# Fitting a nanobody to a gastropod protein's surface

How does a binder cover exposed greasy side chains without stranding the polar groups among them? The site on this target, sodium/calcium exchanger regulatory protein 1-like from Gastropoda, mixes valine, leucine and methionine with charged residues and loop backbone.

Target sequence: MALEEIKKKFGGKWKLDRSENFEDFLKEVGANVVMRKLAATSSPEMTISVEGDVIKIVIKSLVMTREENIKLGEEYESEMRGVKLSNVMVYEDGKLKIKSDPITSGYKAQQLDRDVVDGELVQVIKCGDVVCTRIFKKIE

Starting nanobody (VHH): QVQLQESGGGLVQAGGSLRLSCAASGSSIGNYLMGWYRQAPGKQREFVAISALRATSYAGSVKGRFTISRDNAKNTVYLQMNSLEPEDTAVYYCNVELLLGDYWGQGTQVTVSA

The two are predicted to dock like this:
């Protein structure tokens, strides 16, 4: 039920269209000026698919490729540039919500929400006091 | 946790070439943003080149003459320096960008004589 709804609503290939507060988010997570410049010129593609009970999210950009294979409600670990995170995804109120807590000391917890509103994928990332919004348009 | 060791520096005449190496240990470099910086006597450390997953970027003063590359099997980043000029004389440092801060090597001296 939820997985069928997620596949229908979020499934496909998405391309970044626009962002709000992305530079502030990058500063909040400690990216230096060179990394921020490279990331700001990147327009990542995101592919979301559902196979069985696994939600697969692949993000490709100039600076990274990230693949996550997620079962709802189950903790999973990820690593980003030397920082290990413990993550849980839930599906609530029509949104995919991921809470990420650092296993590595010194990194900040993050909340990432994804929704589809008027055919656009709206991604909201909260880290510390910074809220960053990134909007993706469907391309396949 | 990541340790970086530069090598390949030396004395070279203007117009010559050198290849610098940066061997990493303690972690694989495949997903990391790796770079080269340099510091001439009496000056601040300045950006030279950076290698991301699918992109590279260079300081304007070295573009077209220097090439950054990786060998993930050897866990090593290289800087090929061609058409060297006396102004390229500096200590060259390898760097890895992590979310919690940067790690640097000890540096390797490059001296370009007229």
């Amino acid at each position: 039920m939820a997985l069928e709804e997620i596949k229908k609503k979020f499934g496909g290939k998405w391309k970044l269209d626009r962002s709000e507060n992305f530079e502030d988010f990058l500063k909040e997570v400690g990216a230096n000026v060179v990394m921020r410049k490279l990331a700001a010129t990147s327009s990542p593609e995101m592919t979301i698919s559902v196979e069985g009970d696994v939600i697969k999210i692949v993000i490709k950009s100039l600076v990274m490729t990230r693949e996550e294979n997620i079962k709802l409600g189950e903790e999973y670990e990820s690593e980003m540039r030397g920082v290990k995170l413990s993550n849980v995804m839930v599906y609530e109120d029509g949104k995919l919500k991921i809470k990420s807590d650092p296993i590595t000391s010194g990194y900040k917890a993050q909340q990432l929400d994804r929704d589809v509103v008027d055919g656009e994928l709206v991604q909201v990332i909260k880290c510390g006091d910074v809220v960053c919004t990134r909007i993706f348009k469907k391309i396949e | 946790q990541v340790q970086l060791q530069e090598s390949g520096g030396g004395l070279v005449q203007a117009g010559g070439s050198l290849r610098l190496s940066c061997a990493a240990s303690g972690s694989s470099i495949g997903n990391y943003l790796m770079g080269w910086y340099r510091q001439a006597p009496g000056k601040q450390r300045e950006f030279v080149a950076i290698s991301a997953l699918r992109a590279t970027s260079y300081a304007g003063s070295v573009k077209g003459r220097f090439t950054i590359s990786r060998d993930n099997a050897k866990n090593t980043v290289y800087l090929q320096m061609n058409s060297l000029e006396p102004e390229d004389t500096a200590v060259y440092y390898c760097n890895v960008e992590l979310l919690l801060g940067d790690y640097w090597g000890q540096g390797t001296q490059v001296t370009v004589s007229a």

Every structure and outcome here is a model's prediction, untested by experiment. Numbering runs sequentially along each chain, not by an antibody scheme. Each step substitutes nanobody residues in the parent sequence, the best design so far.

## The binding loops and the target surface

What does Ser57Leu/Leu98Lys do to a starting design with no reliable docked position, and so no contacts to name? It brings a large predicted gain and becomes the parent sequence. Leu57 in CDR2 only grazes the target's Val34, and Lys98 in CDR3 its Gly30, Arg81 and Gly82. Such light contacts do not explain the gain.

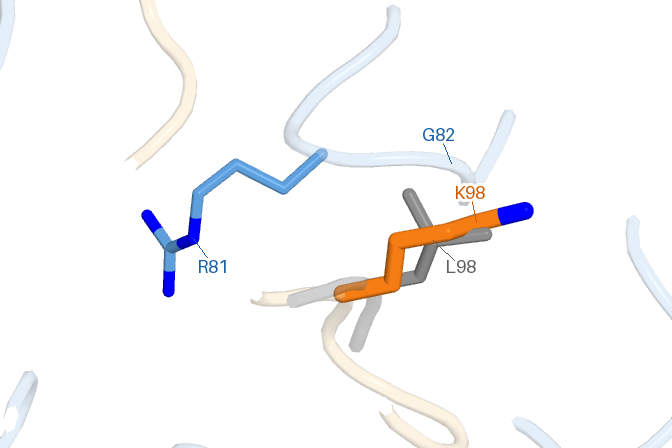
Leu98Lys near target Arg81 and Gly82, with the old side chain gray, the new one orange and target residues blue. Dashes in these pictures mark polar contacts in a single prediction; only those that persist from model to model count as bonds in the text.

How does Ala52Ile/Arg54Ile fare in CDR2? Ala52 rests against the target's Val63, while Arg54 lies along Leu62 and hydrogen-bonds to Thr65 and the backbone of Ser61, Leu62 and Met64. The variant ranks far lower. Ile52 still meets Val63, but Ile54 merely brushes Leu62, and the nanobody's Asn31 and Tyr32 also lose contacts. Isoleucine's side chain cannot donate hydrogen bonds, a likely part of the cost.

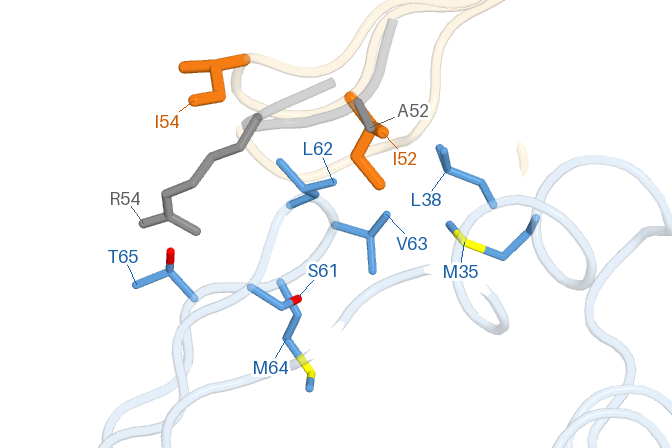
Arg54Ile and Ala52Ile beside target Ser61 through Thr65.

What happens with Leu33Gln/Glu97Leu? Leu33 in CDR1 nestles among the target's Val34, Met35, Leu38 and Val63; Glu97 in CDR3 touches Asn32 and Met35 and forms a salt bridge with Arg81. The calculation strongly disfavors the pair and finds no dependable pose. Putting an amide in a greasy patch or removing a charge partner could each be responsible.

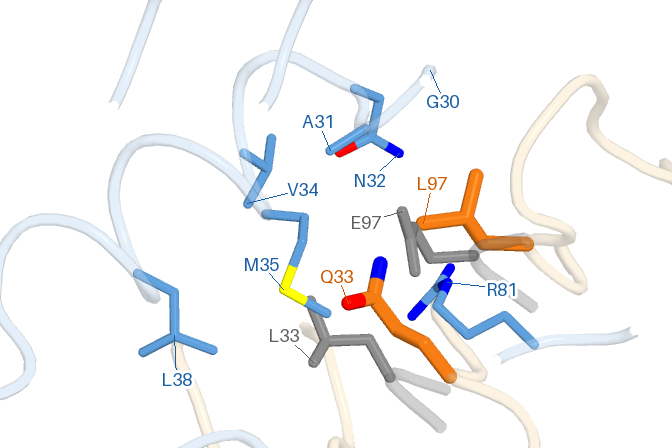
Glu97Leu and Leu33Gln with target Asn32, Val34, Met35, Leu38 and Arg81.

And Leu53Asn/Glu97Asp, which shortens that acid and replaces a CDR2 leucine lying across the target's Val63, Met64 and Thr65? This is expected to be a much weaker binder, again without a settled pose. Asparagine may cover those residues poorly, though the shorter acid could contribute.

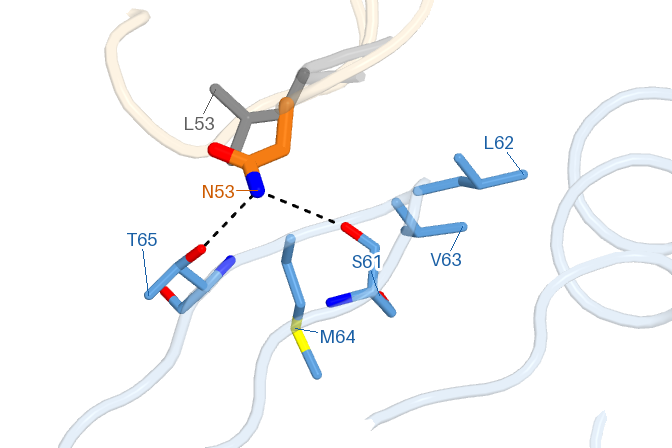
Leu53Asn beside target Val63, Met64 and Thr65.

## The helix face and neighboring loops

What comes of Ser28Asp/Ile50Thr? Ser28 in CDR1 has no lasting contact, and Ile50 in CDR2 leans on the target's helical Val34. The result is far superior by the score, and both substitutions carry forward. Asp28 stays clear of the target, Thr50 still meets Val34, and the nanobody's Leu57 now lies against Lys37. The smaller threonine may let the loop settle closer, but neither substitution is tested alone.

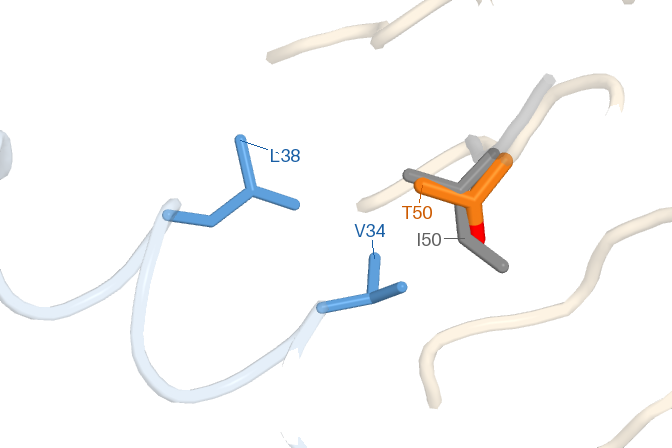
Ile50Thr next to target Val34 and Leu38.

Where does Leu57Ile/Asp102Tyr lead, when Leu57 touches the target's Lys37 and Asp102 in CDR3 hydrogen-bonds to its Asn32? It leads to a large predicted loss. Ile57 shifts to Leu38, and Tyr102 keeps a bond to Asn32 but sits less snugly. Despite new hydrogen bonds elsewhere, the nanobody's Phe47 leaves target Val34 and its Leu99 leaves Val29, suggesting disturbed packing.

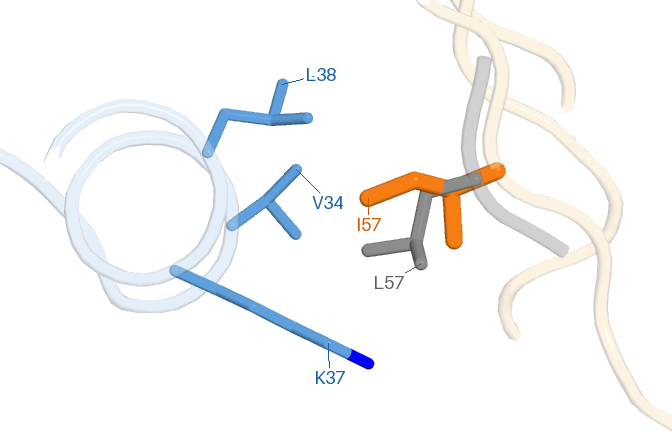
Leu57Ile with target Val34, Lys37 and Leu38.

How about Ala52Leu/Leu99Pro? Ala52 adjoins the target's Val63, while Leu99 in CDR3 contacts Val29, Met80, Arg81, Val83 and Tyr107 and shares a backbone hydrogen bond with Arg81. The design ranks much lower and cannot be placed with confidence. Proline has no backbone NH to donate, and leucine may crowd position 52; either could unseat the nanobody.

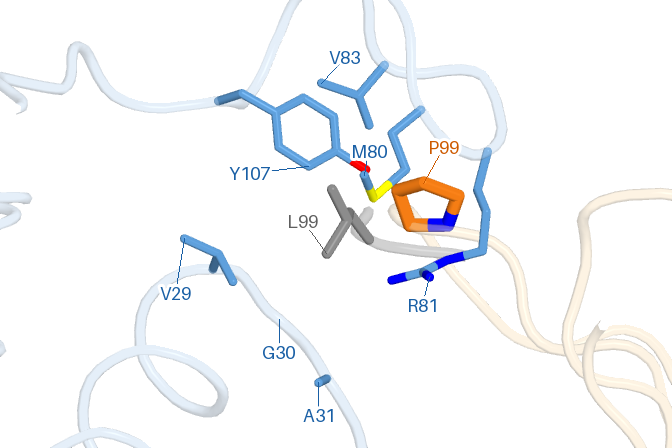
Leu99Pro among target Val29, Met80, Arg81, Val83 and Tyr107.

What follows from Glu97Asn/Asp102Val? Both acids hydrogen-bond to the target's Asn32, and Glu97 also meets Met35 and Arg81. The variant is far inferior by the score. Asn97 bonds to Asn32 but forms no salt bridge, Val102 only skims Asn32, and the nanobody's Asn31 releases target Met64 and Thr65. Losing both carboxylates probably weakens this polar anchor.

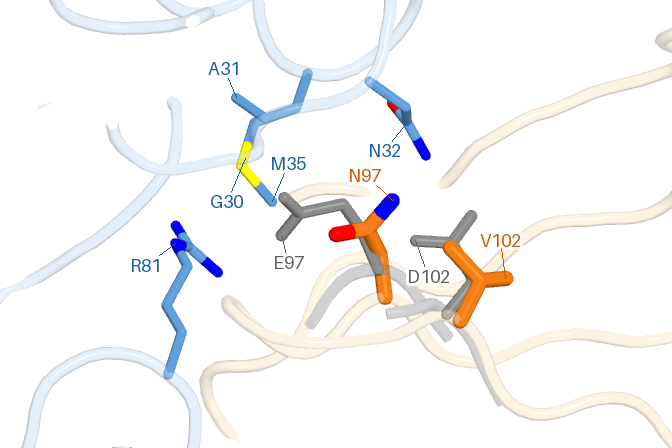
Glu97Asn and Asp102Val near target Asn32, Met35 and Arg81.

## The Leu62 stretch and the Arg81 region

What is the effect of Leu53Phe/Glu97Asp? Leu53 now has a backbone bond to the target's Leu62 besides covering Val63 to Thr65, and Glu97 still pairs with Arg81. A much weaker binder is expected, and no reliable pose emerges. Phenylalanine is greasy like leucine, so its shape may be at fault, although the aspartate again clouds the reading.

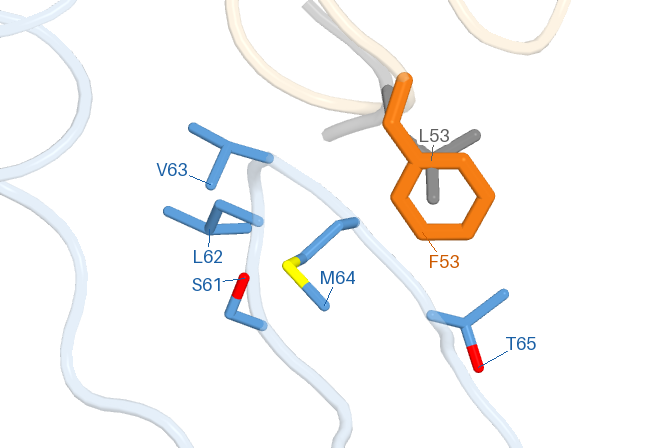
Leu53Phe beside target Leu62 through Thr65.

How does the model treat Met34Ile/Leu99Ala? The nanobody's Met34 in CDR1 makes no persistent contact, whereas Leu99 reaches across the target from Val29 to Arg81 and Tyr107. The calculation favors the pair, which becomes the new parent sequence. Ile34 also stays off the target; Ala99 keeps the Arg81 backbone bond and touches just Arg81 and Tyr107. That bond may matter more than bulk, or Ile34 may help from within the fold.

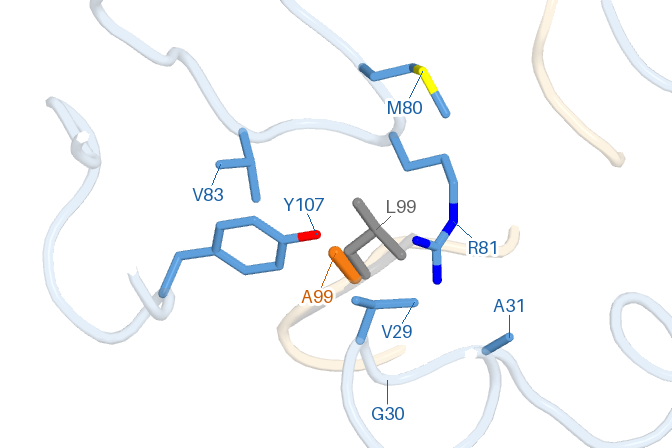
Leu99Ala with target Val29, Arg81, Val83 and Tyr107.

What does Arg54Leu/Leu57Lys change, given Arg54's bonds along the target's Ser61 to Thr65 and Leu57's contact with Lys37? The predicted loss is large. Leu54 keeps its backbone bond and packing with Leu62 but loses the other bonds, and Lys57 hardly reaches Lys37 or Leu38. The nanobody's Asn31, Tyr32 and Leu33 each shed a contact. Arginine's polar tip is probably missed, and two neighboring lysines may repel.

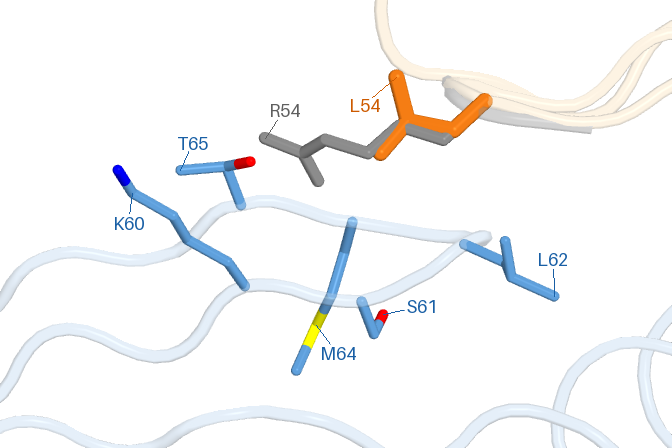
Arg54Leu near target Ser61, Leu62, Met64 and Thr65.

Where does Leu53Asp/Ala99Leu land? Leu53 covers the target's Val63 to Thr65, and Ala99 sits by Arg81 and Tyr107. It ranks lower than the parent sequence. Leu99 regains its broad contacts, and Asp53 hydrogen-bonds to Leu62 and Thr65, yet the nanobody's Arg54 comes close to the like-charged target Lys60. That repulsion, or the cost of burying an acid, may outweigh the added contacts.

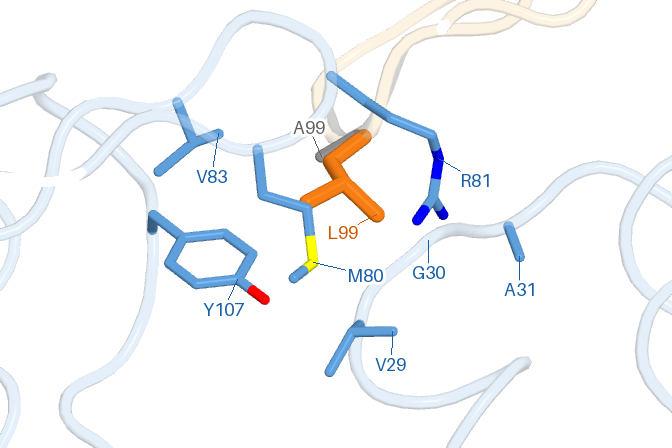
Ala99Leu among target Val29, Met80, Arg81, Val83 and Tyr107.

## Around Asn32, Met35 and Val63

What about Asn95Val/Glu97Asp in CDR3, where Asn95 brushes the target's Asn32 and Glu97 bonds to that residue's backbone and to Arg81? It is strongly disfavored by the calculation. Val95 meets target Val34, but Asp97 loses both the hydrogen bond and the salt bridge, and the nanobody's Leu57 leaves Lys37. The new greasy contact apparently cannot replace these.

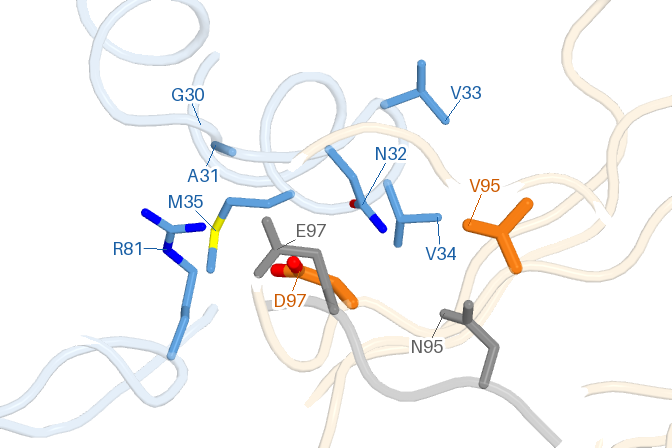
Glu97Asp and Asn95Val with target Asn32, Val34, Met35 and Arg81.

How does Glu97Asp/Lys98Leu compare, with the same acid shortened and a lysine replaced that only skirts the target's Gly30, Arg81 and Gly82? It ranks about level, so the parent sequence stays. Asp97 now keeps the hydrogen bond and salt bridge, and Leu98 touches as lightly as lysine. The nanobody's Tyr32 gains a bond to target Glu79, while its Leu33 loses Leu38 and Val63. Aspartate can evidently serve here, so its earlier losses may depend on the accompanying substitutions.

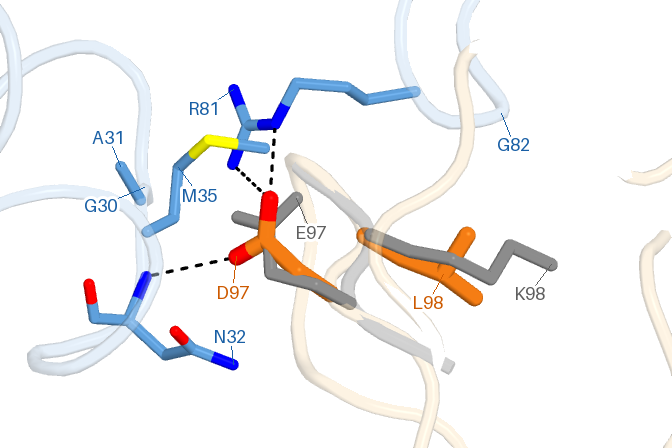
Glu97Asp and Lys98Leu near target Asn32, Met35, Arg81 and Gly82.

What results from Thr50Ile/Leu53Tyr, where Thr50 meets the target's Val34 and Leu53 its Val63 to Thr65? The design is inferior by the score. Both new residues keep those contacts, and Tyr53 adds a backbone bond to Leu62. However, the nanobody's Ala52 leaves Val63 and its Arg54 loses bonds to Met64 and Thr65, so the added bulk may displace CDR2.

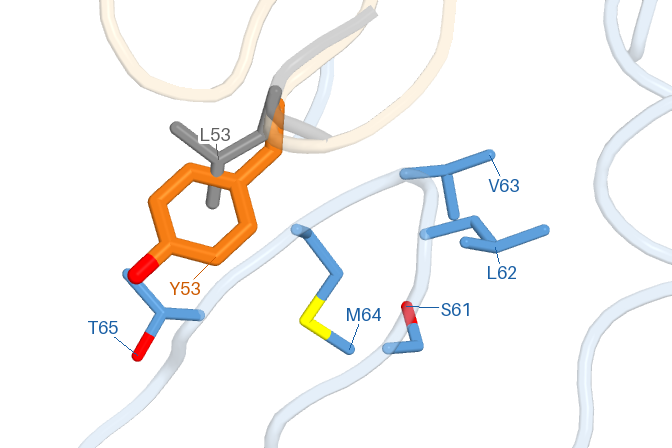
Leu53Tyr beside target Leu62 through Thr65.

What does Asn31Tyr/Glu97Ala bring? Asn31 in CDR1 touches the target's Met64 and bonds to the Thr65 backbone, while Glu97 engages Asn32, Met35 and Arg81. The variant is expected to be a far weaker binder. Tyr31 finds no stable contact, Ala97 just grazes Asn32, and the nanobody's Tyr32 trades its bond to target Gly82 for simple packing. Two polar anchors disappear together, and both probably matter.

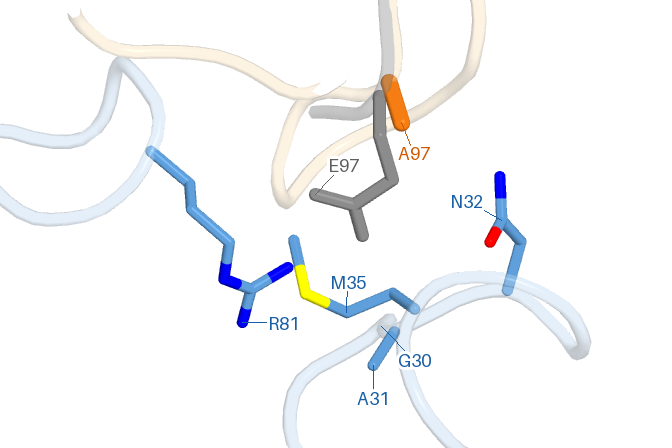
Glu97Ala with target Asn32, Met35 and Arg81.

## The whole interface

The best design carries Ser28Asp/Met34Ile/Ile50Thr/Ser57Leu/Leu98Lys/Leu99Ala. It ranks far higher than the start, with a confidently predicted interface.

Final sequence: QVQLQESGGGLVQAGGSLRLSCAASGSDIGNYLIGWYRQAPGKQREFVATSALRATLYAGSVKGRFTISRDNAKNTVYLQMNSLEPEDTAVYYCNVEKALGDYWGQGTQVTVSA

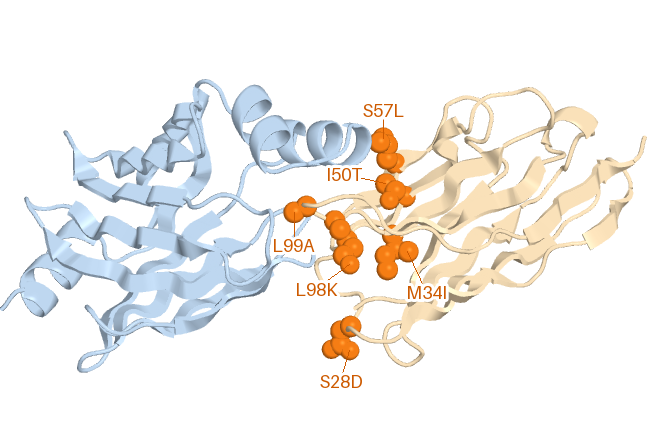
The final complex, with the target pale blue, the binder pale orange and side chains that differ from the start as orange spheres.

What does this target want from a binder? Because substitutions come in pairs, each preference is an inference. The predictions favor modestly sized, mostly nonpolar side chains over its greasy surface: Leu33, Thr50 and Leu57 on the helix spanning Val34 to Leu38, and Ala52 and Leu53 near Val63. The nanobody's Phe47 and Leu100, never varied, add cover at target Val34 and Tyr107.

Around that packing, they favor polar partners: Arg54 and Asn31 for the target's Ser61 to Thr65 stretch, an acid at 97 that reaches Arg81, and Asp102 for Asn32. Alanine suffices at 99, where its backbone bonds to Arg81.

The calculations argue against greasy replacements for Arg54, uncharged residues at 97, proline at 99, extra bulk at 52, and polar or aromatic residues at 53. They also give no reason to chase added contacts that disturb these anchors.